The target here is a polyhydroxyalkanoic acid system protein from Longimonas; the sequence shown may be only one domain of it.

Target sequence: MSTINLSQSHSMGTSGARTAVEKVADQLKQKLGADYHWEDDTLKFDGGGASGTIDVQPEEVRVEIELGMLLSAMKGTVKKQAQGYLDQYLK

The starting point is a 94-residue, mostly helical minibinder.

Starting design: DEEEEEIEEEIEVLEKFIMEAIEADDEEILEALVKTFDKFYKKYGSEEALKLLIKLKKYKEKYKKAKGKKKKKVRKKLKKVFRKFLKLELKYKQ

Predicted structure:
Amino acid sequence: MSTINLSQSHSMGTSGARTAVEKVADQLKQKLGADYHWEDDTLKFDGGGASGTIDVQPEEVRVEIELGMLLSAMKGTVKKQAQGYLDQYLK
Amino acid sequence: DEEEEEIEEEIEVLEKFIMEAIEADDEEILEALVKTFDKFYKKYGSEEALKLLIKLKKYKEKYKKAKGKKKKKVRKKLKKVFRKFLKLELKYKQ
């Protein structure tokens, strides 16, 4: 099992960042099948192959992704795509 | 059963993701998957995992050589292997 940790600074404010993070989570759901829900300012996502958190802070977002064995074989691909979604929606 | 349908949908999405990764870089991803299946078999001793590993090795070689219609046929076989492995992995996930 493998863990991906990513962080991204932003200047959108917590409310704006929450909206952007939902878009990131929608992409993760579409690509990896993980559903999500909010707990305070932390988005929790969970699926059969991947699960984790996106913690929203005023000027930073922190992502942790836990991969099952099969997706661990392509950890680099998952990391690159997750980073791409963060780059796309967080400014 | 609503839970079972949701799991099947997740597996289908994951299967598509795996196949997309293979299409982008078939040699690197397929070799990593062979190692993953082997590790899974060695860890749990599952006879199904061994059968899937043997199939994966066979179809990996066919996929690298195949073109056109043959490649589409091998792609379908790889999809089935990954779908079955994902179900097997969930079974051993506690």

Nobody has tested any of this at the bench: the structures are computed, and every effect on binding is a model's prediction.

The binder's helices 1, 2 and 4 make the contact. On the target, the site combines two helical stretches (Lys29 to Leu32 and Met69 to Ala73, running on to Gln81) with glycine-rich loops around Gly33 and Gly47 to Gly49. Binder Phe17 sits in the greasy middle, against the target's Leu32, Leu71, Met74, Val78 and Gln81. Binder Glu10 and Lys93 hydrogen-bond to the backbone of Gly48, Glu89 does the same at Met69, and Glu20 forms a salt bridge with Lys31. Each round below is compared with the baseline, meaning the best design so far.

### Round 1: glutamate 6 to phenylalanine, glutamate 20 to asparagine, glutamate 89 to aspartate

After these three substitutions, the binder is predicted to hold on to the target more loosely than the baseline does. The baseline stays. Glu6 (helix 1) has no steady target contact to lose. Glu20 (helix 1) has its salt bridge with the target's Lys31, and Glu89 (helix 4) has its hydrogen bond to the backbone of Met69. The model can't place the variant reliably, so its new contacts are unreadable. Neutral asparagine can't keep a salt bridge, which may contribute, but the three changes can't be separated.

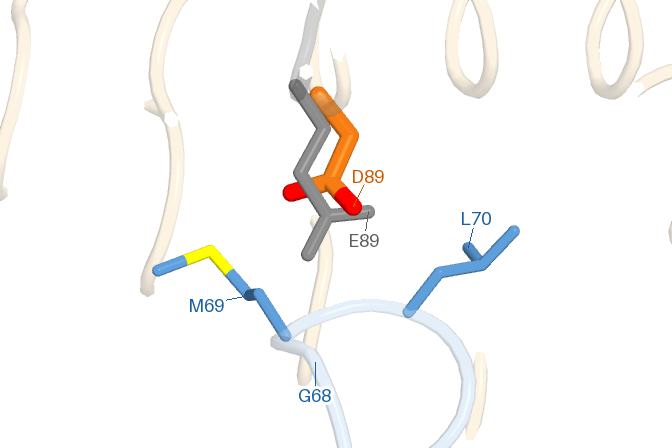
Close-up of glutamate 89 to aspartate beside the target's Gly68, Met69 and Leu70, with the old side chain gray, the new one orange and the target's residues blue. The close-ups each come from a single predicted structure, whose polar contacts are dashed; the text goes by what most predictions agree on, which may be fewer bonds.

### Round 2: valine 13 to lysine, threonine 36 to valine, valine 74 to isoleucine

With this trio in place, binding is expected to stay level with the baseline, which is kept. Val13 (helix 1) rests on the target's Lys31, Leu32 and Gly33; Lys13 only grazes Lys29 through Gly33. Val36 (helix 2) keeps threonine's contact with Met69 and adds Ala73. Residue 74 (helix 4) has no steady target contact either way, while binder Leu14 picks up Gly49. One inference is that these small gains offset the thinner contact at 13.

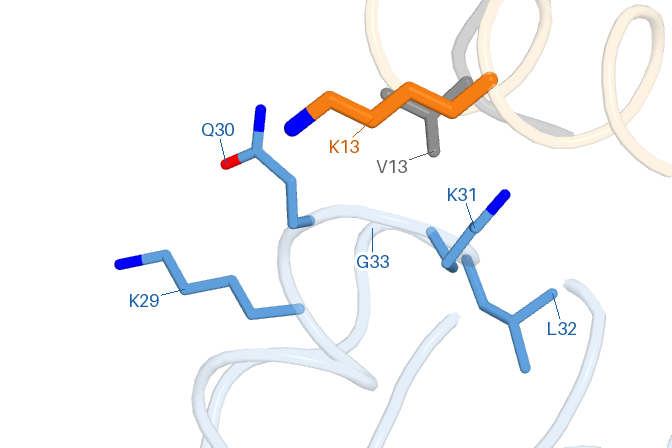
Close-up of valine 13 to lysine beside the target's Lys29, Gln30, Lys31, Leu32 and Gly33.

### Round 3: phenylalanine 17 to alanine, phenylalanine 40 to tryptophan, leucine 86 to asparagine

What this set does to binding, by prediction, is weaken it badly, so the baseline stays. Phe17 (helix 1) covers the target's Leu32, Leu71, Met74, Val78 and Gln81. Phe40 (helix 2) touches Met69, and Leu86 (helix 4) touches Leu70. No trustworthy pose comes back for the variant. Alanine is far too small to fill phenylalanine's place, and asparagine puts a polar group where leucine met leucine; either could hurt, and the round doesn't say which matters more.

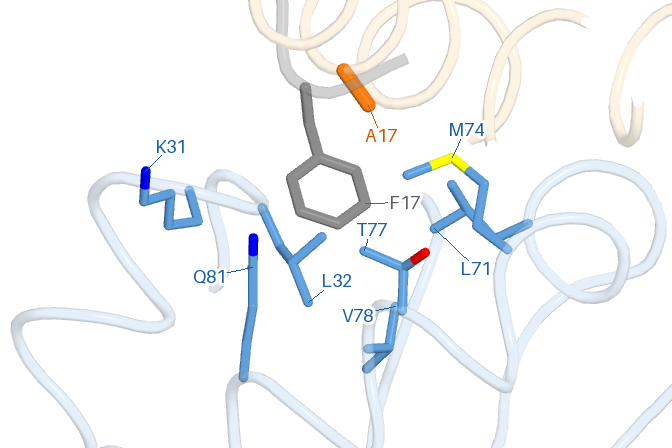
Close-up of phenylalanine 17 to alanine beside the target's Leu32, Leu71, Met74, Val78 and Gln81.

### Round 4: valine 13 to tryptophan

The short version for valine 13 to tryptophan: likely much worse binding. The baseline stays. This is the helix 1 position that rests on the target's Lys31, Leu32 and Gly33. The variant's pose is too uncertain to show what tryptophan touches. As a single substitution, though, it points at the residue itself, and my inference is that so large a ring system doesn't fit where valine did.

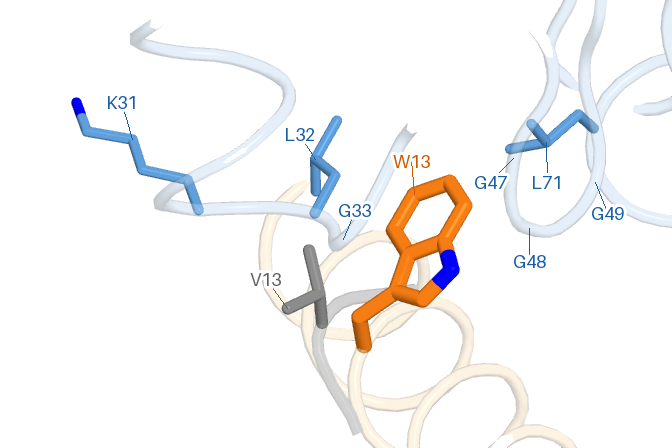
Close-up of valine 13 to tryptophan beside the target's Lys31, Leu32, Gly33 and Gly47 to Gly49.

### Round 5: valine 13 to lysine, serine 46 to aspartate, phenylalanine 82 to leucine

With these three, the design likely ranks above the baseline as a binder. All three are carried forward. Lys13 again only grazes the target's Lys29 to Gly33. Residue 46, in a loop, has no steady target contact before or after, and residue 82 (helix 4) merely brushes Leu70 either way. Elsewhere, binder Leu14 gains Gly49 and Ile18 gains Leu71, while Leu33 loses Met74. The extra nonpolar contact in helix 1 may help, but credit can't be assigned to any one substitution.

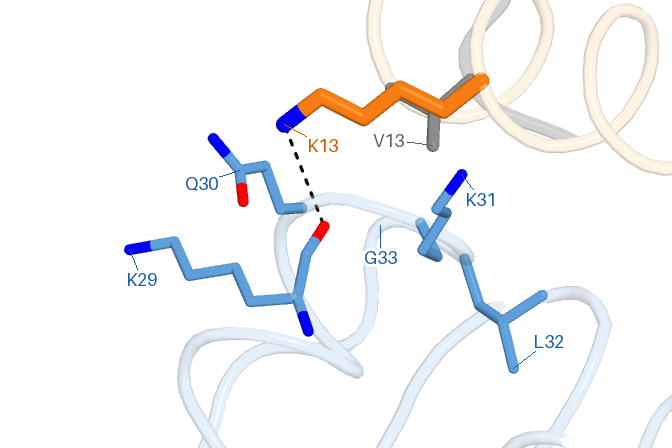
Close-up of valine 13 to lysine beside the target's Lys29, Gln30, Lys31, Leu32 and Gly33.

### Round 6: glutamate 10 to asparagine, isoleucine 18 to alanine, methionine 19 to alanine

Here's my read on this helix 1 trio: probably no real difference in predicted affinity. The baseline stays. Glu10 touches the target's Gly33 and Gly47 and hydrogen-bonds to the backbone of Gly48; Asn10 bonds to the backbone of Gly33 instead. Ala18 keeps Met74 but drops Leu70 and Leu71, as expected of a smaller side chain. Residue 19 has no steady contact in either version. Binder Ala21 gains Thr77 and Glu89 gains a hydrogen bond to the backbone of Leu70, which may balance the losses, including those of Leu14, Thr36 and Phe37.

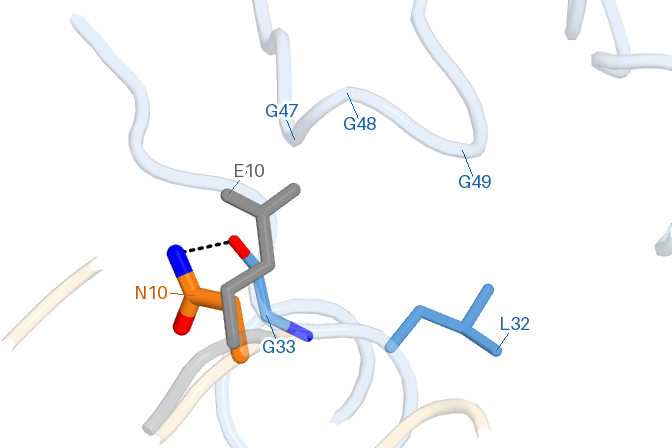
Close-up of glutamate 10 to asparagine beside the target's Leu32, Gly33 and Gly47 to Gly49.

### Round 7: phenylalanine 17 to leucine

After phenylalanine 17 to leucine, the binder is predicted to hold on to the target far more loosely than the baseline does. The baseline stays. The position still faces the target's Leu32, Leu71, Met74, Val78 and Gln81, but the variant gets no dependable pose. Leucine is greasy too, so being nonpolar seems not to be enough; the likely shortfall is the size and flat aromatic surface of phenylalanine.

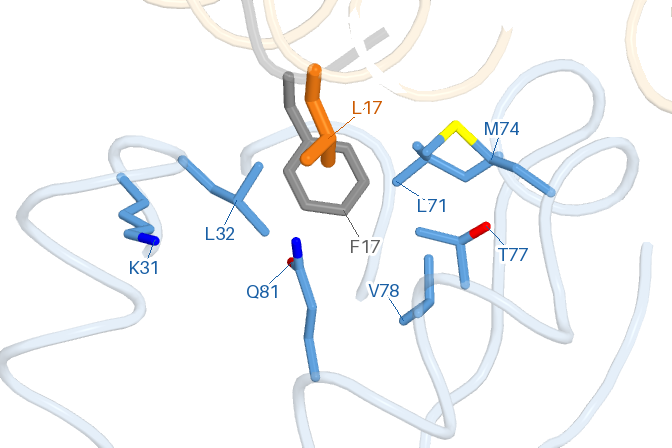
Close-up of phenylalanine 17 to leucine beside the target's Leu32, Leu71, Met74, Val78 and Gln81.

### Round 8: glutamate 10 to glutamine

Once glutamate 10 becomes glutamine, binding is expected to decrease relative to the baseline, which stays. Gln10 still touches the target's Gly33 and Gly47, but its hydrogen bond goes to the backbone of Gly33 rather than Gly48. Around it, binder Leu14 loses Gly49, Leu90 loses Gly48, and Lys93 loses its hydrogen bond to the backbone of Gly47; Lys13 gains Gly33. Glutamine is nearly the same size as glutamate, so the missing negative charge is the likeliest culprit.

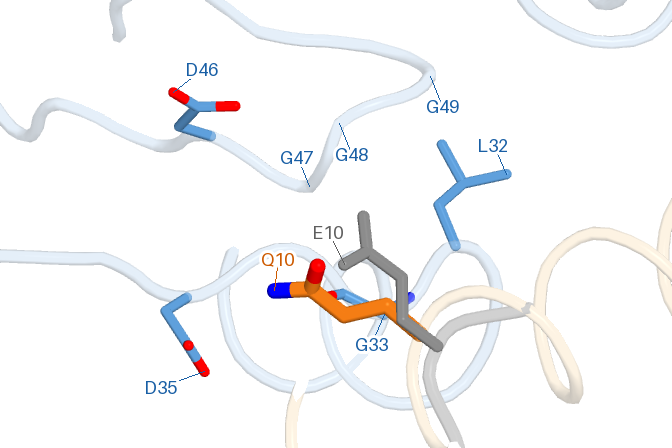
Close-up of glutamate 10 to glutamine beside the target's Leu32, Gly33 and Gly47 to Gly49.

### Round 9: glutamate 89 to methionine

What glutamate 89 to methionine does to binding, by prediction, is weaken it severely. The baseline stays. In helix 4, Glu89 touches the target's Gly68 and Met69 and hydrogen-bonds to the backbone of Met69. The methionine version has no reliable pose. Methionine has neither the charge nor the strong hydrogen-bonding group of glutamate, so losing that anchor is a reasonable explanation.

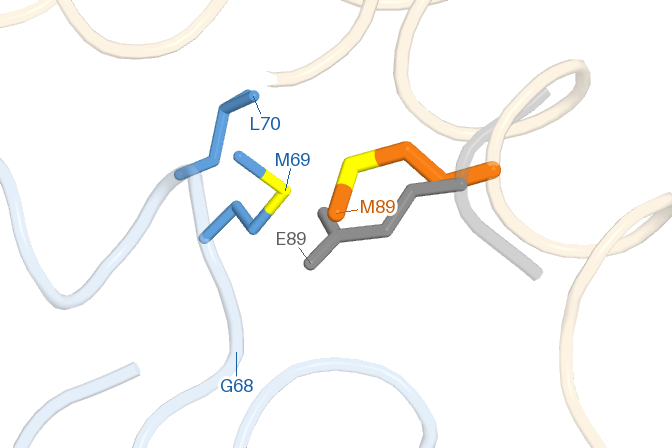
Close-up of glutamate 89 to methionine, laid onto the earlier design's pose, beside the target's Gly68, Met69 and Leu70.

### Round 10: leucine 90 to phenylalanine

The short version for leucine 90 to phenylalanine: likely better binding. It is carried forward. In helix 4, both residues sit against the target's Gly48. Binder Glu89 gains a hydrogen bond to the backbone of Leu70, while Lys93 loses the one to Gly47. Glycine has no side chain, so a larger aromatic ring may simply cover that bare surface better.

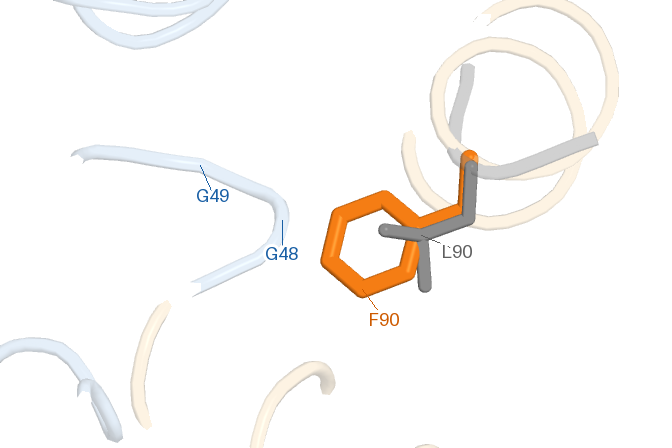
Close-up of leucine 90 to phenylalanine beside the target's Gly48 and Gly49.

### Round 11: isoleucine 18 to valine, alanine 32 to leucine, phenylalanine 90 to tyrosine

With this combination, the binder likely ranks far below the baseline. The baseline stays. Val18 (helix 1) keeps the target's Met74 but loses Leu70 and Leu71. Leu32 (helix 2) still sits on Ala73, as alanine did. Tyr90 (helix 4) has no steady contact, where Phe90 had Gly48. Glu10's hydrogen bond to the backbone of Gly49 goes too, as do Ile29's contact with Met74 and Phe37's with Leu70. Tyrosine's added polar hydroxyl may suit the spot poorly, but the three substitutions can't be untangled.

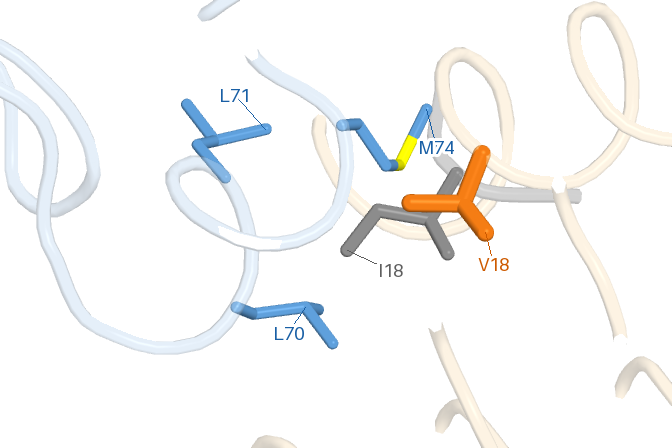
Close-up of isoleucine 18 to valine beside the target's Leu70, Leu71 and Met74.

### Round 12: threonine 36 to valine

Here's my read on threonine 36 to valine: probably a large loss in affinity, as modelled. The baseline stays. Oddly, Val36 (helix 2) keeps both of threonine's contacts, the target's Met69 and Leu70. The differences lie in helix 1: Glu10 loses Gly33 and its hydrogen bond to the backbone of Gly49, and Leu14 loses Leu32, though both gain Gly48 and Ala21 gains Met74. The contacts don't explain why the drop is so large, especially as the same substitution sat in a level trio in round 2.

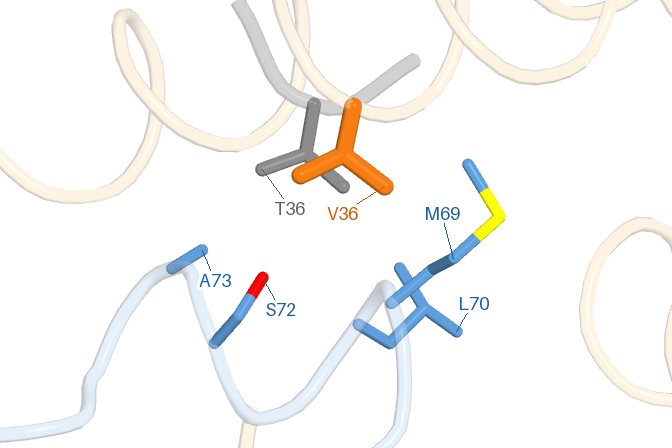
Close-up of threonine 36 to valine beside the target's Met69, Leu70, Ser72 and Ala73.

### Round 13: isoleucine 18 to serine

After isoleucine 18 to serine, the binder is predicted to hold on to the target more tightly than the baseline does. It is carried forward. Ser18 (helix 1) keeps the target's Met74 but gives up Leu70 and Leu71, and Thr36 and Phe37 also lose Leu70. In return, binder Ala21 gains Met74 and Thr77, and Lys13 gains a hydrogen bond to the backbone of Lys29. A smaller side chain at 18 may let its helix 1 neighbors sit closer.

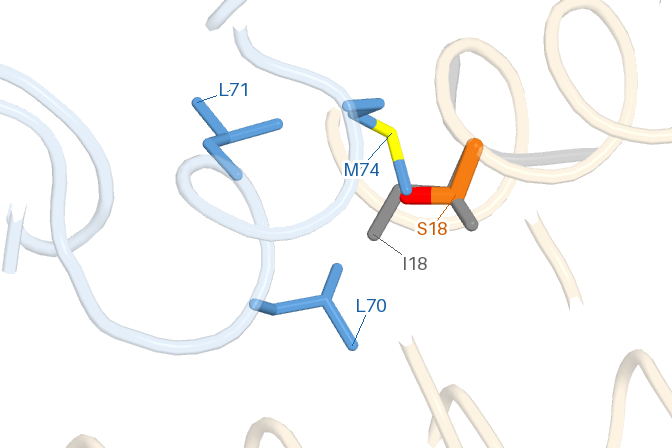
Close-up of isoleucine 18 to serine beside the target's Leu70, Leu71 and Met74.

### Round 14: threonine 36 to alanine

Once threonine 36 becomes alanine, binding is expected to stay level with the baseline, which is kept. Thr36 (helix 2) sits on the target's Met69; the smaller Ala36 only skims Met69 and Ala73. Binder Glu6 also ends up near the target's Asp35, a mildly unfavorable pairing of like charges. The model seems to tolerate both, and the contacts don't show what makes up for them.

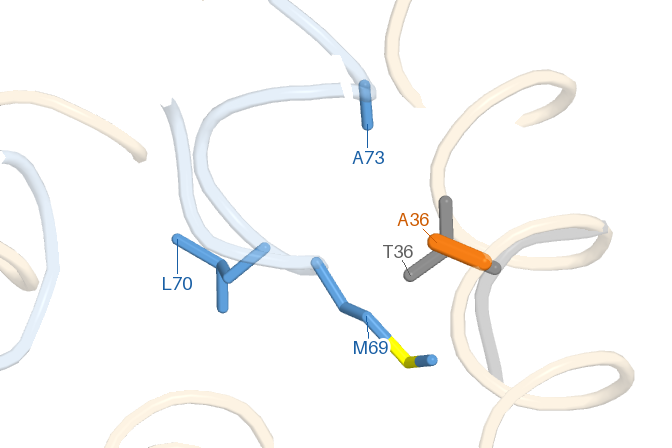
Close-up of threonine 36 to alanine beside the target's Met69, Leu70 and Ala73.

### Round 15: alanine 21 to tyrosine

What alanine 21 to tyrosine does to binding, by prediction, is weaken it drastically. The baseline stays. Ala21 (helix 1) touches the target's Met74 and Thr77; Tyr21 keeps only Thr77. Nearby, binder Phe17 loses Thr77 and Gln81, and Leu33 loses Met74. The likely reason is bulk: a large ring where a tiny side chain fitted seems to disturb its neighbors.

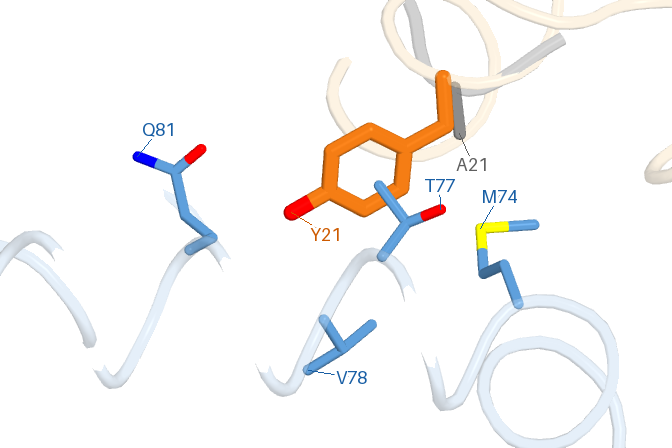
Close-up of alanine 21 to tyrosine beside the target's Met74, Thr77, Val78 and Gln81.

### Round 16: lysine 13 to serine, leucine 14 to tyrosine, phenylalanine 37 to methionine

The short version for this trio: likely much worse binding. The baseline stays. Ser13 (helix 1) loses lysine's hydrogen bond to the backbone of the target's Lys29 and only skims Gln30, Lys31 and Gly33. Tyr14 (helix 1) keeps Leu32 and Leu71, adds Gly49, and hydrogen-bonds to the backbone of Leu32, Gly49 and Ala50. Met37 (helix 2) loses a faint touch on Leu70. Serine is too short to reach as lysine does, which may matter, but the extra bonds at 14 make the size of the drop hard to explain.

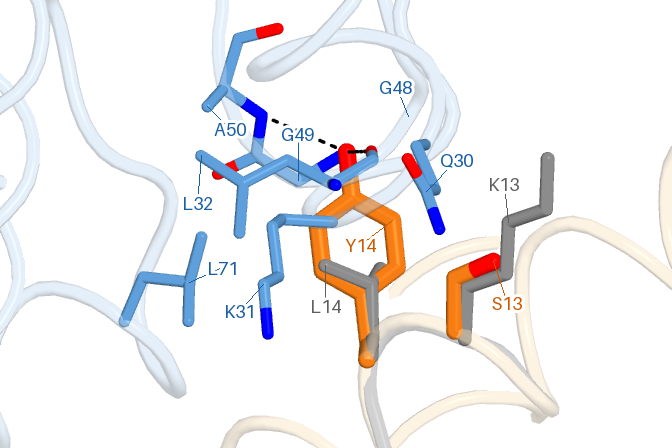
Close-up of leucine 14 to tyrosine and lysine 13 to serine beside the target's Gln30, Lys31, Leu32, Gly48, Gly49, Ala50 and Leu71.

### Where it ends up

The best design is the one from round 13. It carries lysine 13, serine 18, aspartate 46, leucine 82 and phenylalanine 90, and is predicted to bind far better than the starting design.

Final design: DEEEEEIEEEIEKLEKFSMEAIEADDEEILEALVKTFDKFYKKYGDEEALKLLIKLKKYKEKYKKAKGKKKKKVRKKLKKVLRKFLKLEFKYKQ

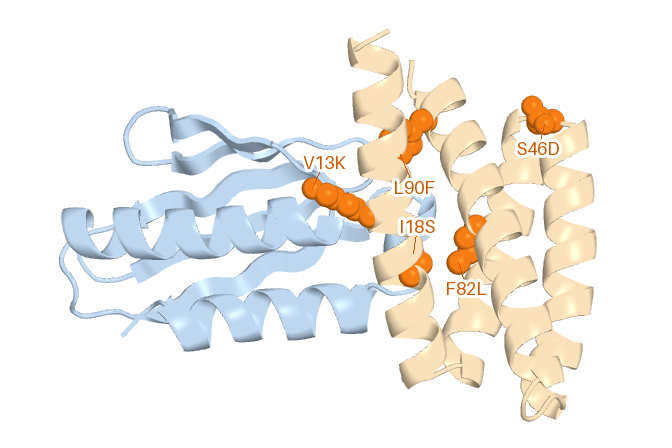
The whole final complex, with the target pale blue, the binder pale orange and the side chains that differ from the start shown as orange spheres.

### What this target wants from a binder

The predictions favor a large aromatic at the center of helix 1. Phe17 meets the target's Leu32, Leu71, Met74, Thr77, Val78 and Gln81, and leucine alone there is costly; alanine also fared badly, though in company.

Around it, they favor small side chains. Serine at 18 helps, alanine at 18 is tolerated within a level trio, and Ala21 should not become tyrosine. At 13, tryptophan looks poor. Lysine appears in both a level and an improved combination, so it is a sensible choice, but its own contribution is unproven.

At the edges, the favored side chains are acidic ones that hydrogen-bond to the target's backbone: Glu10 at the Gly48 and Gly49 loop, and Glu89 at Met69 and Leu70. Glutamine at 10 and methionine at 89 both look worse. Asparagine at 10 came out level, but only alongside other changes. Keeping Glu20 opposite Lys31 is reasonable, though its loss was never tested alone.

At 90, phenylalanine against Gly48 looks better than leucine; tyrosine is doubtful, having been tried only in a group. Leave Thr36 alone or try alanine, and be wary of valine, whose results depend on context in a way the contacts don't explain.